Engineer: The target is a DUF218 domain-containing protein from the Parcubacteria group: MTLAERIARIYAGKWSTASEKFPLPYHTLEGHNVSVMLDVIMKVTHGATRNRLANGSVATMKCVANLQESYPNAKLFFSTYSRNPEGANEKNWVEKMLPSATHVGSIPTTSAEAKALRAFYDEIDWYPWTMLIVTDEFNSRRTRDIYRLYFPETNIFILAIPIAKTHDPESPILNFRNMNRAILWETLIPLIPFWVLTHSGDLGKRILEWLSYRVAQASAS

The starting nanobody, numbered sequentially along its chain, is: QVQLQESGGGLVQAGGSLRLSCKASGIISSIAHTTWYRQAPGKERELVALIRSSGSTRTVDSVKGRFTISRDNVQNTVYLEMNNLKPEDTAVYYCNANVRIYSDEYWGQGTQVTVSS

In silico complex, binder last:
Amino acid sequence: MTLAERIARIYAGKWSTASEKFPLPYHTLEGHNVSVMLDVIMKVTHGATRNRLANGSVATMKCVANLQESYPNAKLFFSTYSRNPEGANEKNWVEKMLPSATHVGSIPTTSAEAKALRAFYDEIDWYPWTMLIVTDEFNSRRTRDIYRLYFPETNIFILAIPIAKTHDPESPILNFRNMNRAILWETLIPLIPFWVLTHSGDLGKRILEWLSYRVAQASAS
Amino acid sequence: QVQLQESGGGLVQAGGSLRLSCKASGIISSIAHTTWYRQAPGKERELVALIRSSGSTRTVDSVKGRFTISRDNVQNTVYLEMNNLKPEDTAVYYCNANVRIYSDEYWGQGTQVTVSS
Repeated sequence: MTLAERIARIYAGKWSTASEKFPLPYHTLEGHNVSVMLDVIMKVTHGATRNRLANGSVATMKCVANLQESYPNAKLFFSTYSRNPEGANEKNWVEKMLPSATHVGSIPTTSAEAKALRAFYDEIDWYPWTMLIVTDEFNSRRTRDIYRLYFPETNIFILAIPIAKTHDPESPILNFRNMNRAILWETLIPLIPFWVLTHSGDLGKRILEWLSYRVAQASAS
Repeated sequence: QVQLQESGGGLVQAGGSLRLSCKASGIISSIAHTTWYRQAPGKERELVALIRSSGSTRTVDSVKGRFTISRDNVQNTVYLEMNNLKPEDTAVYYCNANVRIYSDEYWGQGTQVTVSS
């Protein structure tokens, strides 16, 4: 494991647990394992190639499928990546494996994902008490922070798949093609916007969206 | 930022009642919701009840009808009223606060509840 990977796990790992014992998700910030009731399970996209789901999307999909056995009454949501290559059919491929899941949108960033899910809750005038976000170790801190900003009334829990399961040389997302890039991005996010996000409300959301769009643009190139 | 202090735990016989208190201090206007958890020896910490700043509440099915969560806005205290206590309710009870615009949560130190048969 490279030094950069070790540093990223220090930043990411304190609140999220990659567990081989599906379907029991853990966790809050302080390393405590928590058994919870779940209203919602949200699968974060890791994109697709022209002919298959990217490795991270497969891993998160399998994780959610196993969780569904333990939480049969939880509502399932998933996102798709707006910058998949032409010919990709990510939505249909996920729906075949998770037929009860609701698609929240084709999105370029985690902020856009959270915003789309919030808009769905606003439309139906229903809000979960608890929500488990299934993502990966590299994105886990940023994802939790973003979702807490958009869903302050909801208990947010993270289940993170191991970073080894997200590597995909054909990924449409550059950070999953190049693990050193992913680690650099996740170490910078906590340092630069943290104070602003915690003191700014709507300004914090806008700054986070701007940073997320910049990363999505760079990843698409 | 926010400090939480639990109280009201103790030893009680099965069928008895206790009321736990979670007093909040610091920047309490930022709290979006408060949650009670419990942890029995050798087990994972489990969620028990939630209250939002709006006053809306929810309890888990295993304690529904026996436990009630409420809030006193004057004293800045969240209560967990526990009735018809059973030995399986024996645990350390923790309160937890999540703030509106931060990614932070805060925990109390816990209060022991012991239910004898």

Analyst: Every structure and effect on binding here comes from computation, not experiment.

Engineer: Could mutating the binder's threonine 57 to glutamine, arginine 58 to glycine and tyrosine 102 to phenylalanine tighten its hold?

Analyst: No, the predicted hold is far looser, with no reliable placement on the target. Originally, Arg58 forms a salt bridge with target Asp39 and lies against Met37 and Trp129. Thr57 only grazes Trp129, and Tyr102 rests on target Thr198. Glycine removes the most chemistry, but this trial cannot single it out.

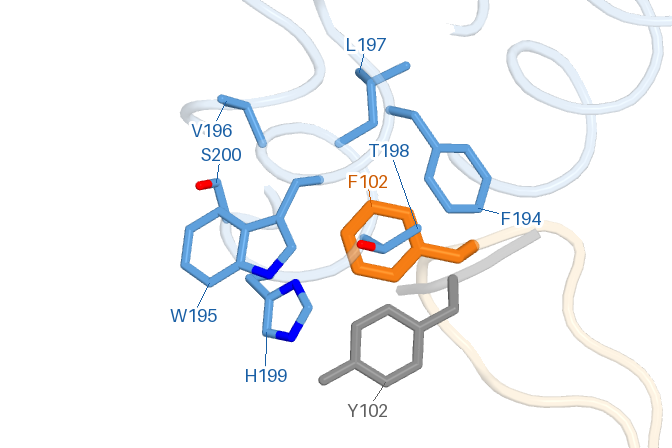
Tyrosine 102 to phenylalanine near target Thr198 and His199, with the old side chain gray, the new orange and target residues blue. Here and below, any dashes link polar atoms that lie close in one sampled model; a bond that most other predictions lack is treated as absent in the text.

Engineer: True or false: serine 56 to alanine would cost some binding.

Analyst: False; predicted binding is retained. Either side chain in this CDR2 position sits against target Trp129, so the hydroxyl seems dispensable. With no gain, the starting design remains the running best.

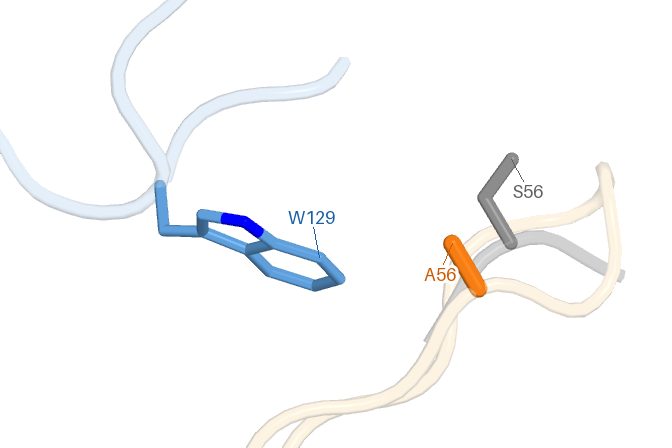
Serine 56 to alanine beside target Trp129.

Engineer: Assume serine 56 to glycine instead. Is binding predicted to drop?

Analyst: No, it's predicted to stay level. Glycine only brushes target Trp129, and some distant contacts fade, including binder Glu105's salt bridge to target Arg148. The contacts don't explain why that costs so little. Serine stays.

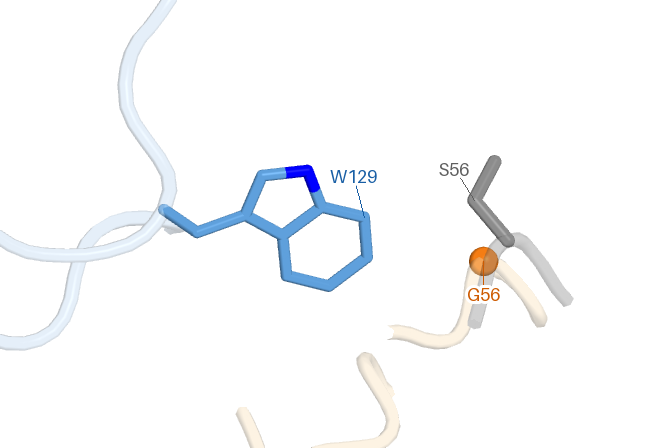
Serine 56 to glycine beside target Trp129.

Engineer: Which direction does binding move with arginine 58 to tyrosine, isoleucine 101 to glutamate and serine 103 to tyrosine?

Analyst: Sharply downward in the prediction, leaving no dependable complex. Tyrosine cannot reproduce Arg58's charge pairing. In CDR3, Ser103 hydrogen-bonds to target Asp145, where a ring might not fit, while glutamate puts a charge where Ile101 skims target Leu149 and Leu197. Any of these could contribute.

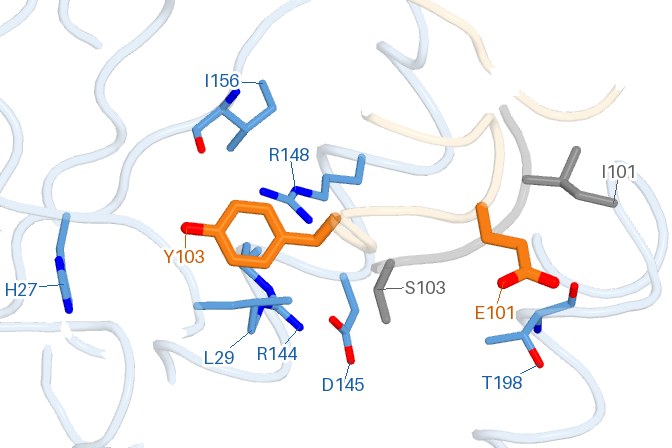
Serine 103 to tyrosine and isoleucine 101 to glutamate, with target Asp145, Arg148 and Thr198.

Engineer: Give me a call on serine 56 to threonine with arginine 58 to phenylalanine: keep, cut, or indifferent?

Analyst: Cut; computed binding is much worse, and the binder's position becomes uncertain. Both original residues touch target Trp129. Phenylalanine could in principle pack there, but offers target Asp39 no partner. Threonine's added branch may also matter.

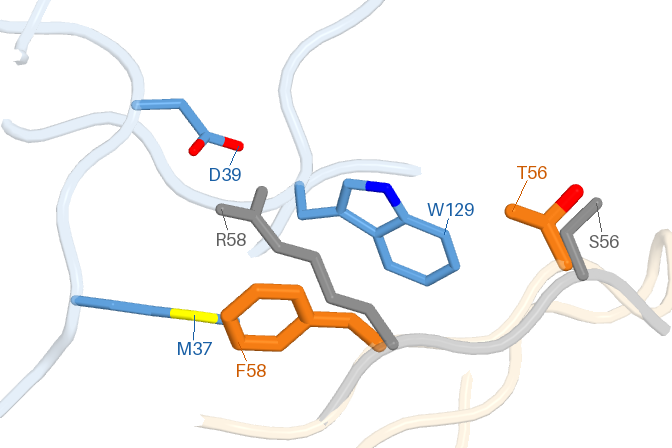
Arginine 58 to phenylalanine and serine 56 to threonine, with target Met37, Asp39 and Trp129.

Engineer: Would ordering histidine 33 to arginine give me a better binder than I have now?

Analyst: Yes, a better one by prediction, and it becomes the running best. His33, in CDR1, hydrogen-bonds to target Asn155 and the backbone of Pro152 and Thr154. Arginine gives up those bonds but still lies along Glu153 and Asn155. Elsewhere, binder Asn98 gains a hydrogen bond to the Pro152 backbone, and Ser103 loses its bond to target Asp145. A positive charge near Glu153 may help, though no salt bridge appears.

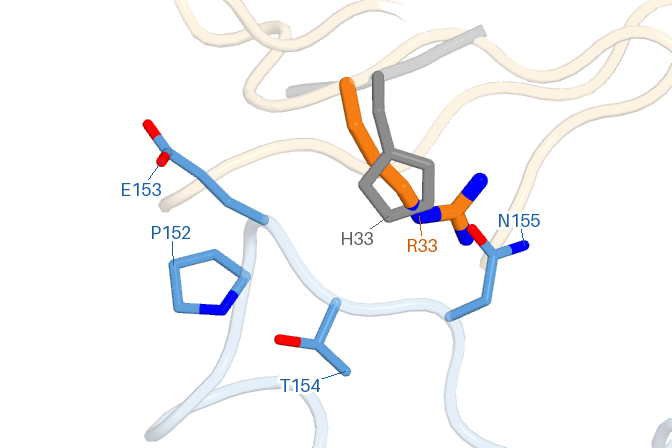
Histidine 33 to arginine beside target Pro152, Glu153, Thr154 and Asn155.

Engineer: Could arginine 52 to methionine with threonine 57 to serine give a tighter hold?

Analyst: No, the modelled hold is far looser, with no convincing arrangement of the pair. Arg52, in CDR2, hydrogen-bonds to the backbone of target Pro128 and Glu153 and packs against Trp129. Methionine is long but cannot donate those bonds. Since Thr57 hardly meets the target, losing arginine is the likelier cause.

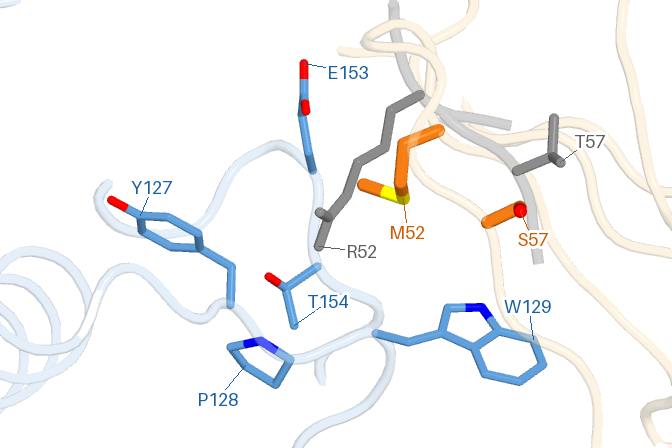
Arginine 52 to methionine and threonine 57 to serine, with target Pro128, Trp129 and Glu153.

Engineer: True or false: arginine 58 to tyrosine, alone, would cost some binding.

Analyst: True, predicted binding falls steeply, and no trustworthy complex remains. This trial isolates position 58. Arginine reaches past target Trp129 to pair with Asp39, and a neutral ring apparently cannot do both jobs.

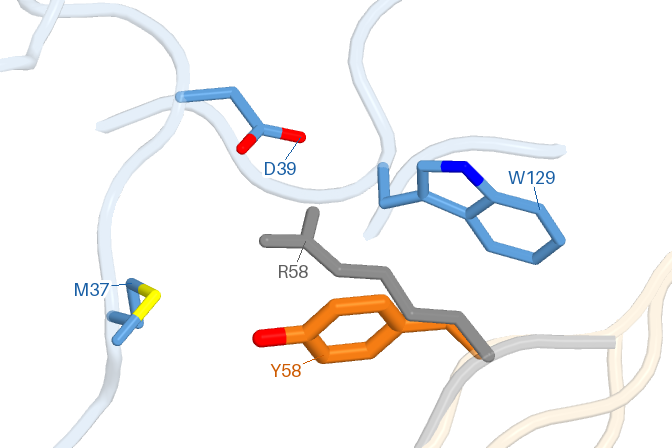
Arginine 58 to tyrosine, with target Met37, Asp39 and Trp129.

Engineer: Assume asparagine 98 to alanine is introduced. Is binding predicted to drop?

Analyst: No, it's predicted to rise, so alanine joins the running best. At the base of CDR3, Asn98 hydrogen-bonds to the backbone of target Pro152, which alanine scarcely reaches. The contacts don't account for the gain; perhaps that bond fails to repay the cost of stripping water from an amide.

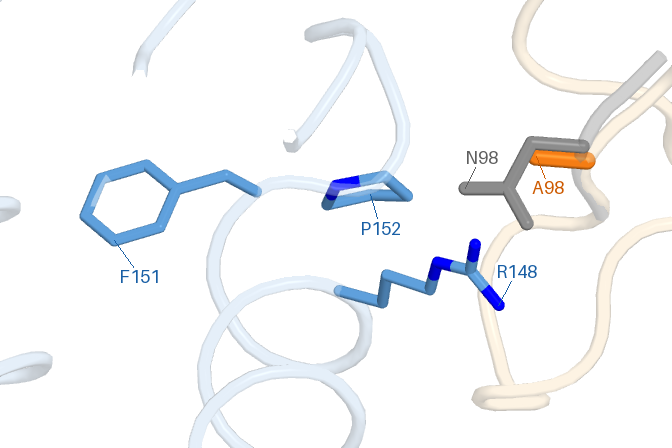
Asparagine 98 to alanine near target Arg148, Phe151 and Pro152.

Engineer: Which way does binding move with threonine 35 to asparagine, arginine 52 to isoleucine and arginine 100 to lysine?

Analyst: Far downward, by computation, without a credible bound position. Thr35 hydrogen-bonds to target Asn155, Arg52 to the target's backbone, and Arg100 forms a salt bridge with target Glu153. Asparagine and lysine retain some similar chemistry, whereas isoleucine is short and nonpolar. That makes position 52 a suspect, though not an isolated one.

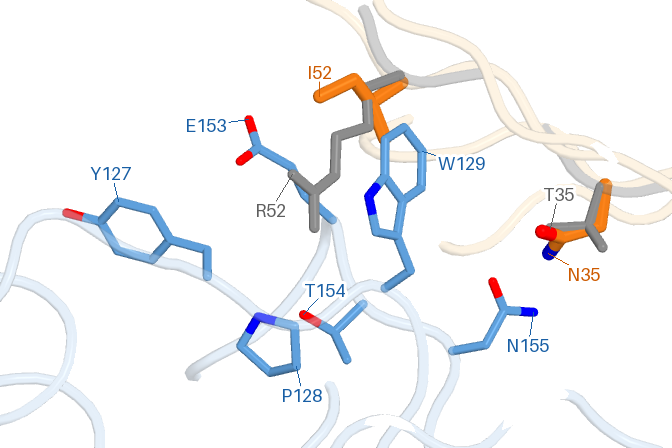
Arginine 52 to isoleucine and threonine 35 to asparagine, with target Pro128, Trp129, Glu153 and Asn155.

Engineer: What's your call on arginine 52 to lysine, arginine 58 to leucine and serine 103 to alanine?

Analyst: Cut; predicted binding worsens greatly, and the placement is unreliable. Lysine keeps Arg52's charge but lacks its flat, multi-donor tip, and alanine drops the hydroxyl from a residue lying against target Asp145 and Thr198. Leucine's inability to pair with target Asp39 might suffice alone, so this doesn't settle whether lysine can serve at 52.

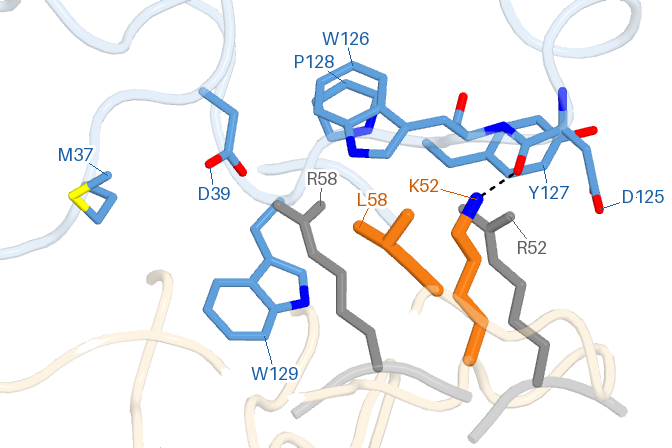
Arginine 52 to lysine and arginine 58 to leucine, with target Met37, Asp39, Pro128 and Trp129.

Engineer: Would ordering arginine 58 to tryptophan give me a better binder?

Analyst: No, it's expected to be far worse, with no clear way of docking. Tryptophan offers ample surface for target Met37 and Trp129, which arginine contacts, but no charge for Asp39. Every replacement here has been uncharged and fared badly, suggesting that packing cannot substitute for the salt bridge.

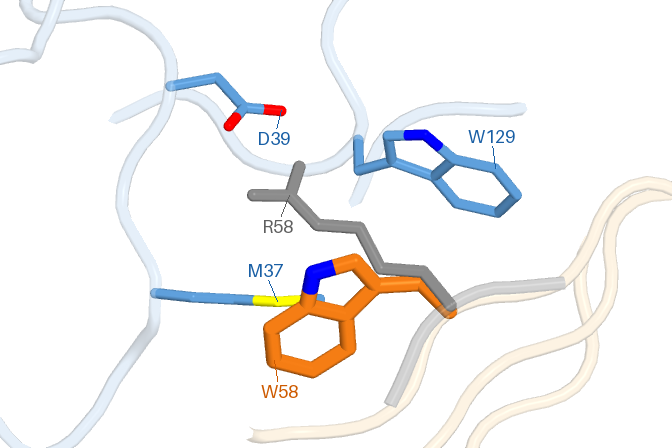
Arginine 58 to tryptophan, with target Met37, Asp39 and Trp129.

Engineer: Could arginine 52 to phenylalanine, isoleucine 101 to proline and tyrosine 106 to valine tighten the hold?

Analyst: No, it's much looser in the model, and the complex is poorly defined. Phenylalanine cannot make Arg52's hydrogen bonds. Ile101 rests against target Gly201, and proline would constrain the loop there and remove a backbone donor. Tyr106 merely grazes target His199. Their separate effects are unknown.

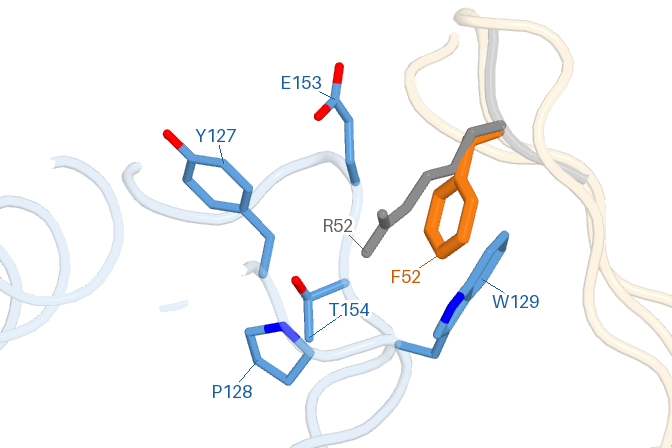
Arginine 52 to phenylalanine, with target Pro128, Trp129 and Glu153.

Engineer: True or false: serine 53 to glutamate, arginine 100 to histidine and glutamate 105 to tryptophan would cost binding.

Analyst: True, the predicted loss is large, with no settled position on the target. Arg100 pairs with target Glu153 and Glu105 with target Arg148, and neither replacement supplies the matching charge. Glutamate at 53 also brings a negative charge near Glu153. Electrostatics plausibly suffers at each site.

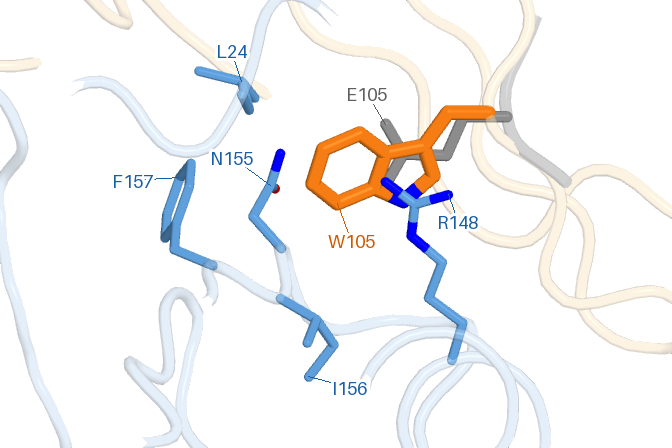
Glutamate 105 to tryptophan near target Arg148, Asn155 and Phe157.

Engineer: Assume threonine 57 to serine and tyrosine 102 to serine. Is binding predicted to drop?

Analyst: No, it's predicted to rise, and both enter the running best. Position 57 still just skims target Trp129, and serine at 102 touches target His199 as tyrosine does. Binder Ile101 trades packing on target Gly201 for a backbone-to-backbone hydrogen bond, and framework Leu47 meets target Asn155. A smaller side chain may let CDR3 settle closer, though neither mutation is tested alone. Serine being acceptable at 57 also strengthens the case against methionine at 52.

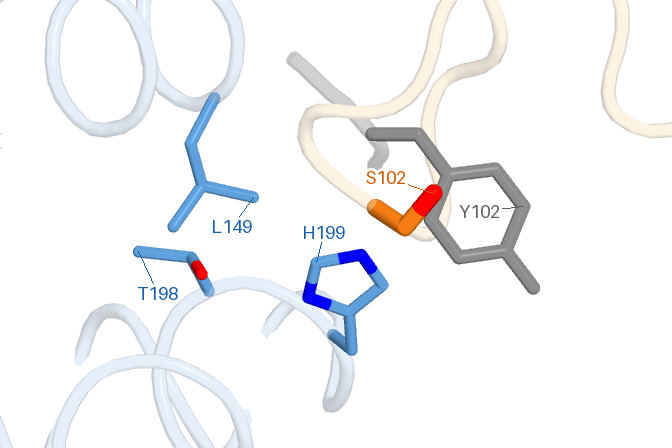
Tyrosine 102 to serine, with target Leu149, Thr198 and His199.

Engineer: Which direction does binding move with alanine 32 to tyrosine and aspartate 104 to arginine?

Analyst: Steeply downward in the prediction, with no believable complex. Ala32 sits against target Pro152 and Glu153, possibly leaving no room for a ring. Asp104 hydrogen-bonds to target His199, and arginine reverses its charge and lengthens it. Either could be responsible.

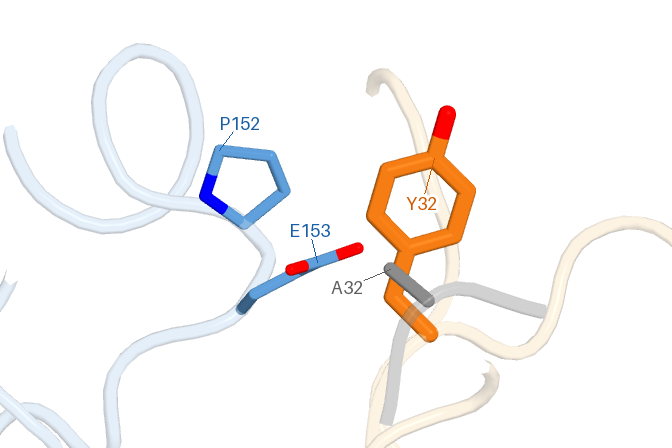
Alanine 32 to tyrosine beside target Pro152 and Glu153.

Engineer: Keep, cut, or indifferent on isoleucine 28 to threonine, leucine 50 to isoleucine and isoleucine 101 to glycine?

Analyst: Keep; computed binding improves, and all three join the running best. Position 28 makes no lasting target contact either way. Ile50 retains leucine's contact with target Trp129 and adds Met37. Gly101 extends the backbone hydrogen bonding from target Gly201 to Ser200, and binder Ser102 now hydrogen-bonds to target His199. Better hydrophobic fit and a more pliable loop could each contribute.

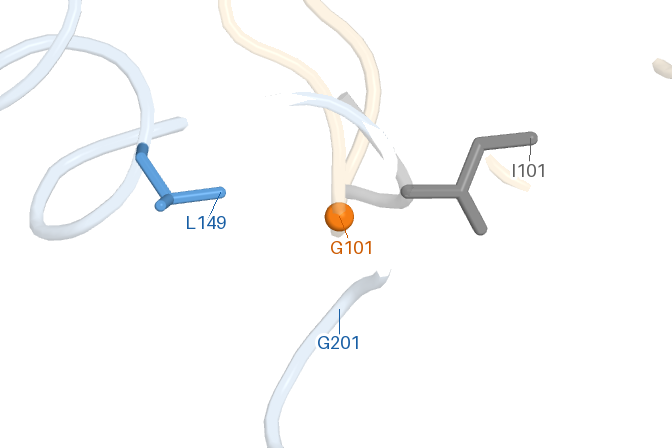
Isoleucine 101 to glycine near target Leu149 and Gly201.

Engineer: Would ordering threonine 35 to alanine, serine 57 to glycine and glycine 101 to serine give me a better binder?

Analyst: No, a worse one by prediction, so they are left out. Alanine loses Thr35's hydrogen bond to target Asn155, and position 57 stays peripheral. Ser101 keeps the backbone bond to target Gly201 but not to Ser200. Binder Ile50 also leaves target Met37, and Ser102 loses its bond to target His199. A new bond from binder Arg33 to Asn155 apparently doesn't compensate.

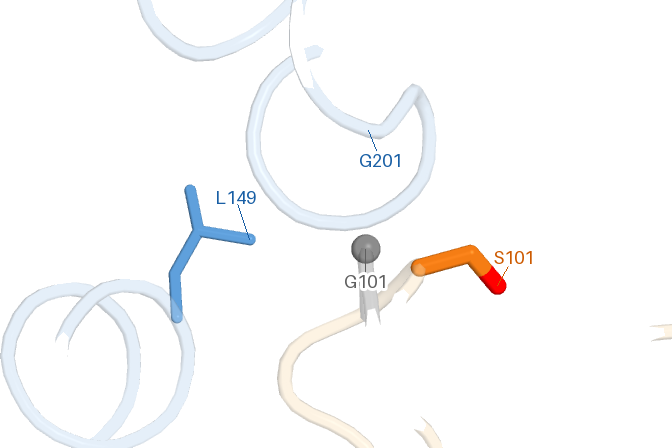
Glycine 101 to serine near target Leu149 and Gly201.

Engineer: Which design is best overall?

Analyst: The one carrying Thr28, Arg33, Ile50, Ser57, Ala98, Gly101 and Ser102, which is predicted to bind far better than the start, with a well-defined interface: QVQLQESGGGLVQAGGSLRLSCKASGITSSIARTTWYRQAPGKERELVAIIRSSGSSRTVDSVKGRFTISRDNVQNTVYLEMNNLKPEDTAVYYCNAAVRGSSDEYWGQGTQVTVSS

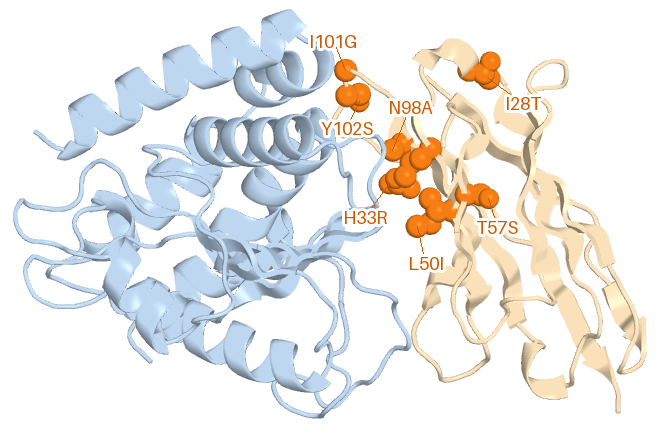
The whole final complex, with the target pale blue, the binder pale orange and side chains that differ from the start as orange spheres.

Engineer: What does this target want from a binder?

Analyst: The predictions most clearly favor Arg58, pairing with target Asp39 and lying across Met37 and Trp129, with hydrophobic Ile50 covering the same patch. They also favor Arg52 for bonding to the target's backbone at Pro128 and Glu153, although it is never mutated alone. Along target Pro152 to Asn155, they favor arginine at 33 and alanine at 98 and, less certainly, a small residue at 32 and threonine's hydroxyl at 35.

In CDR3, they lean toward small residues, Gly101, Ser102 and Ser103, that let the loop hydrogen-bond along target Thr198 to Gly201. Acidic Asp104 and Glu105 then meet target His199 and Arg148. Positions 56 and 57 appear tolerant of small side chains.

They argue against uncharged replacements for Arg58 or Arg52 and, on evidence from combined mutations, against bulky rings at 32, 103 or 105 and a reversed charge at 104.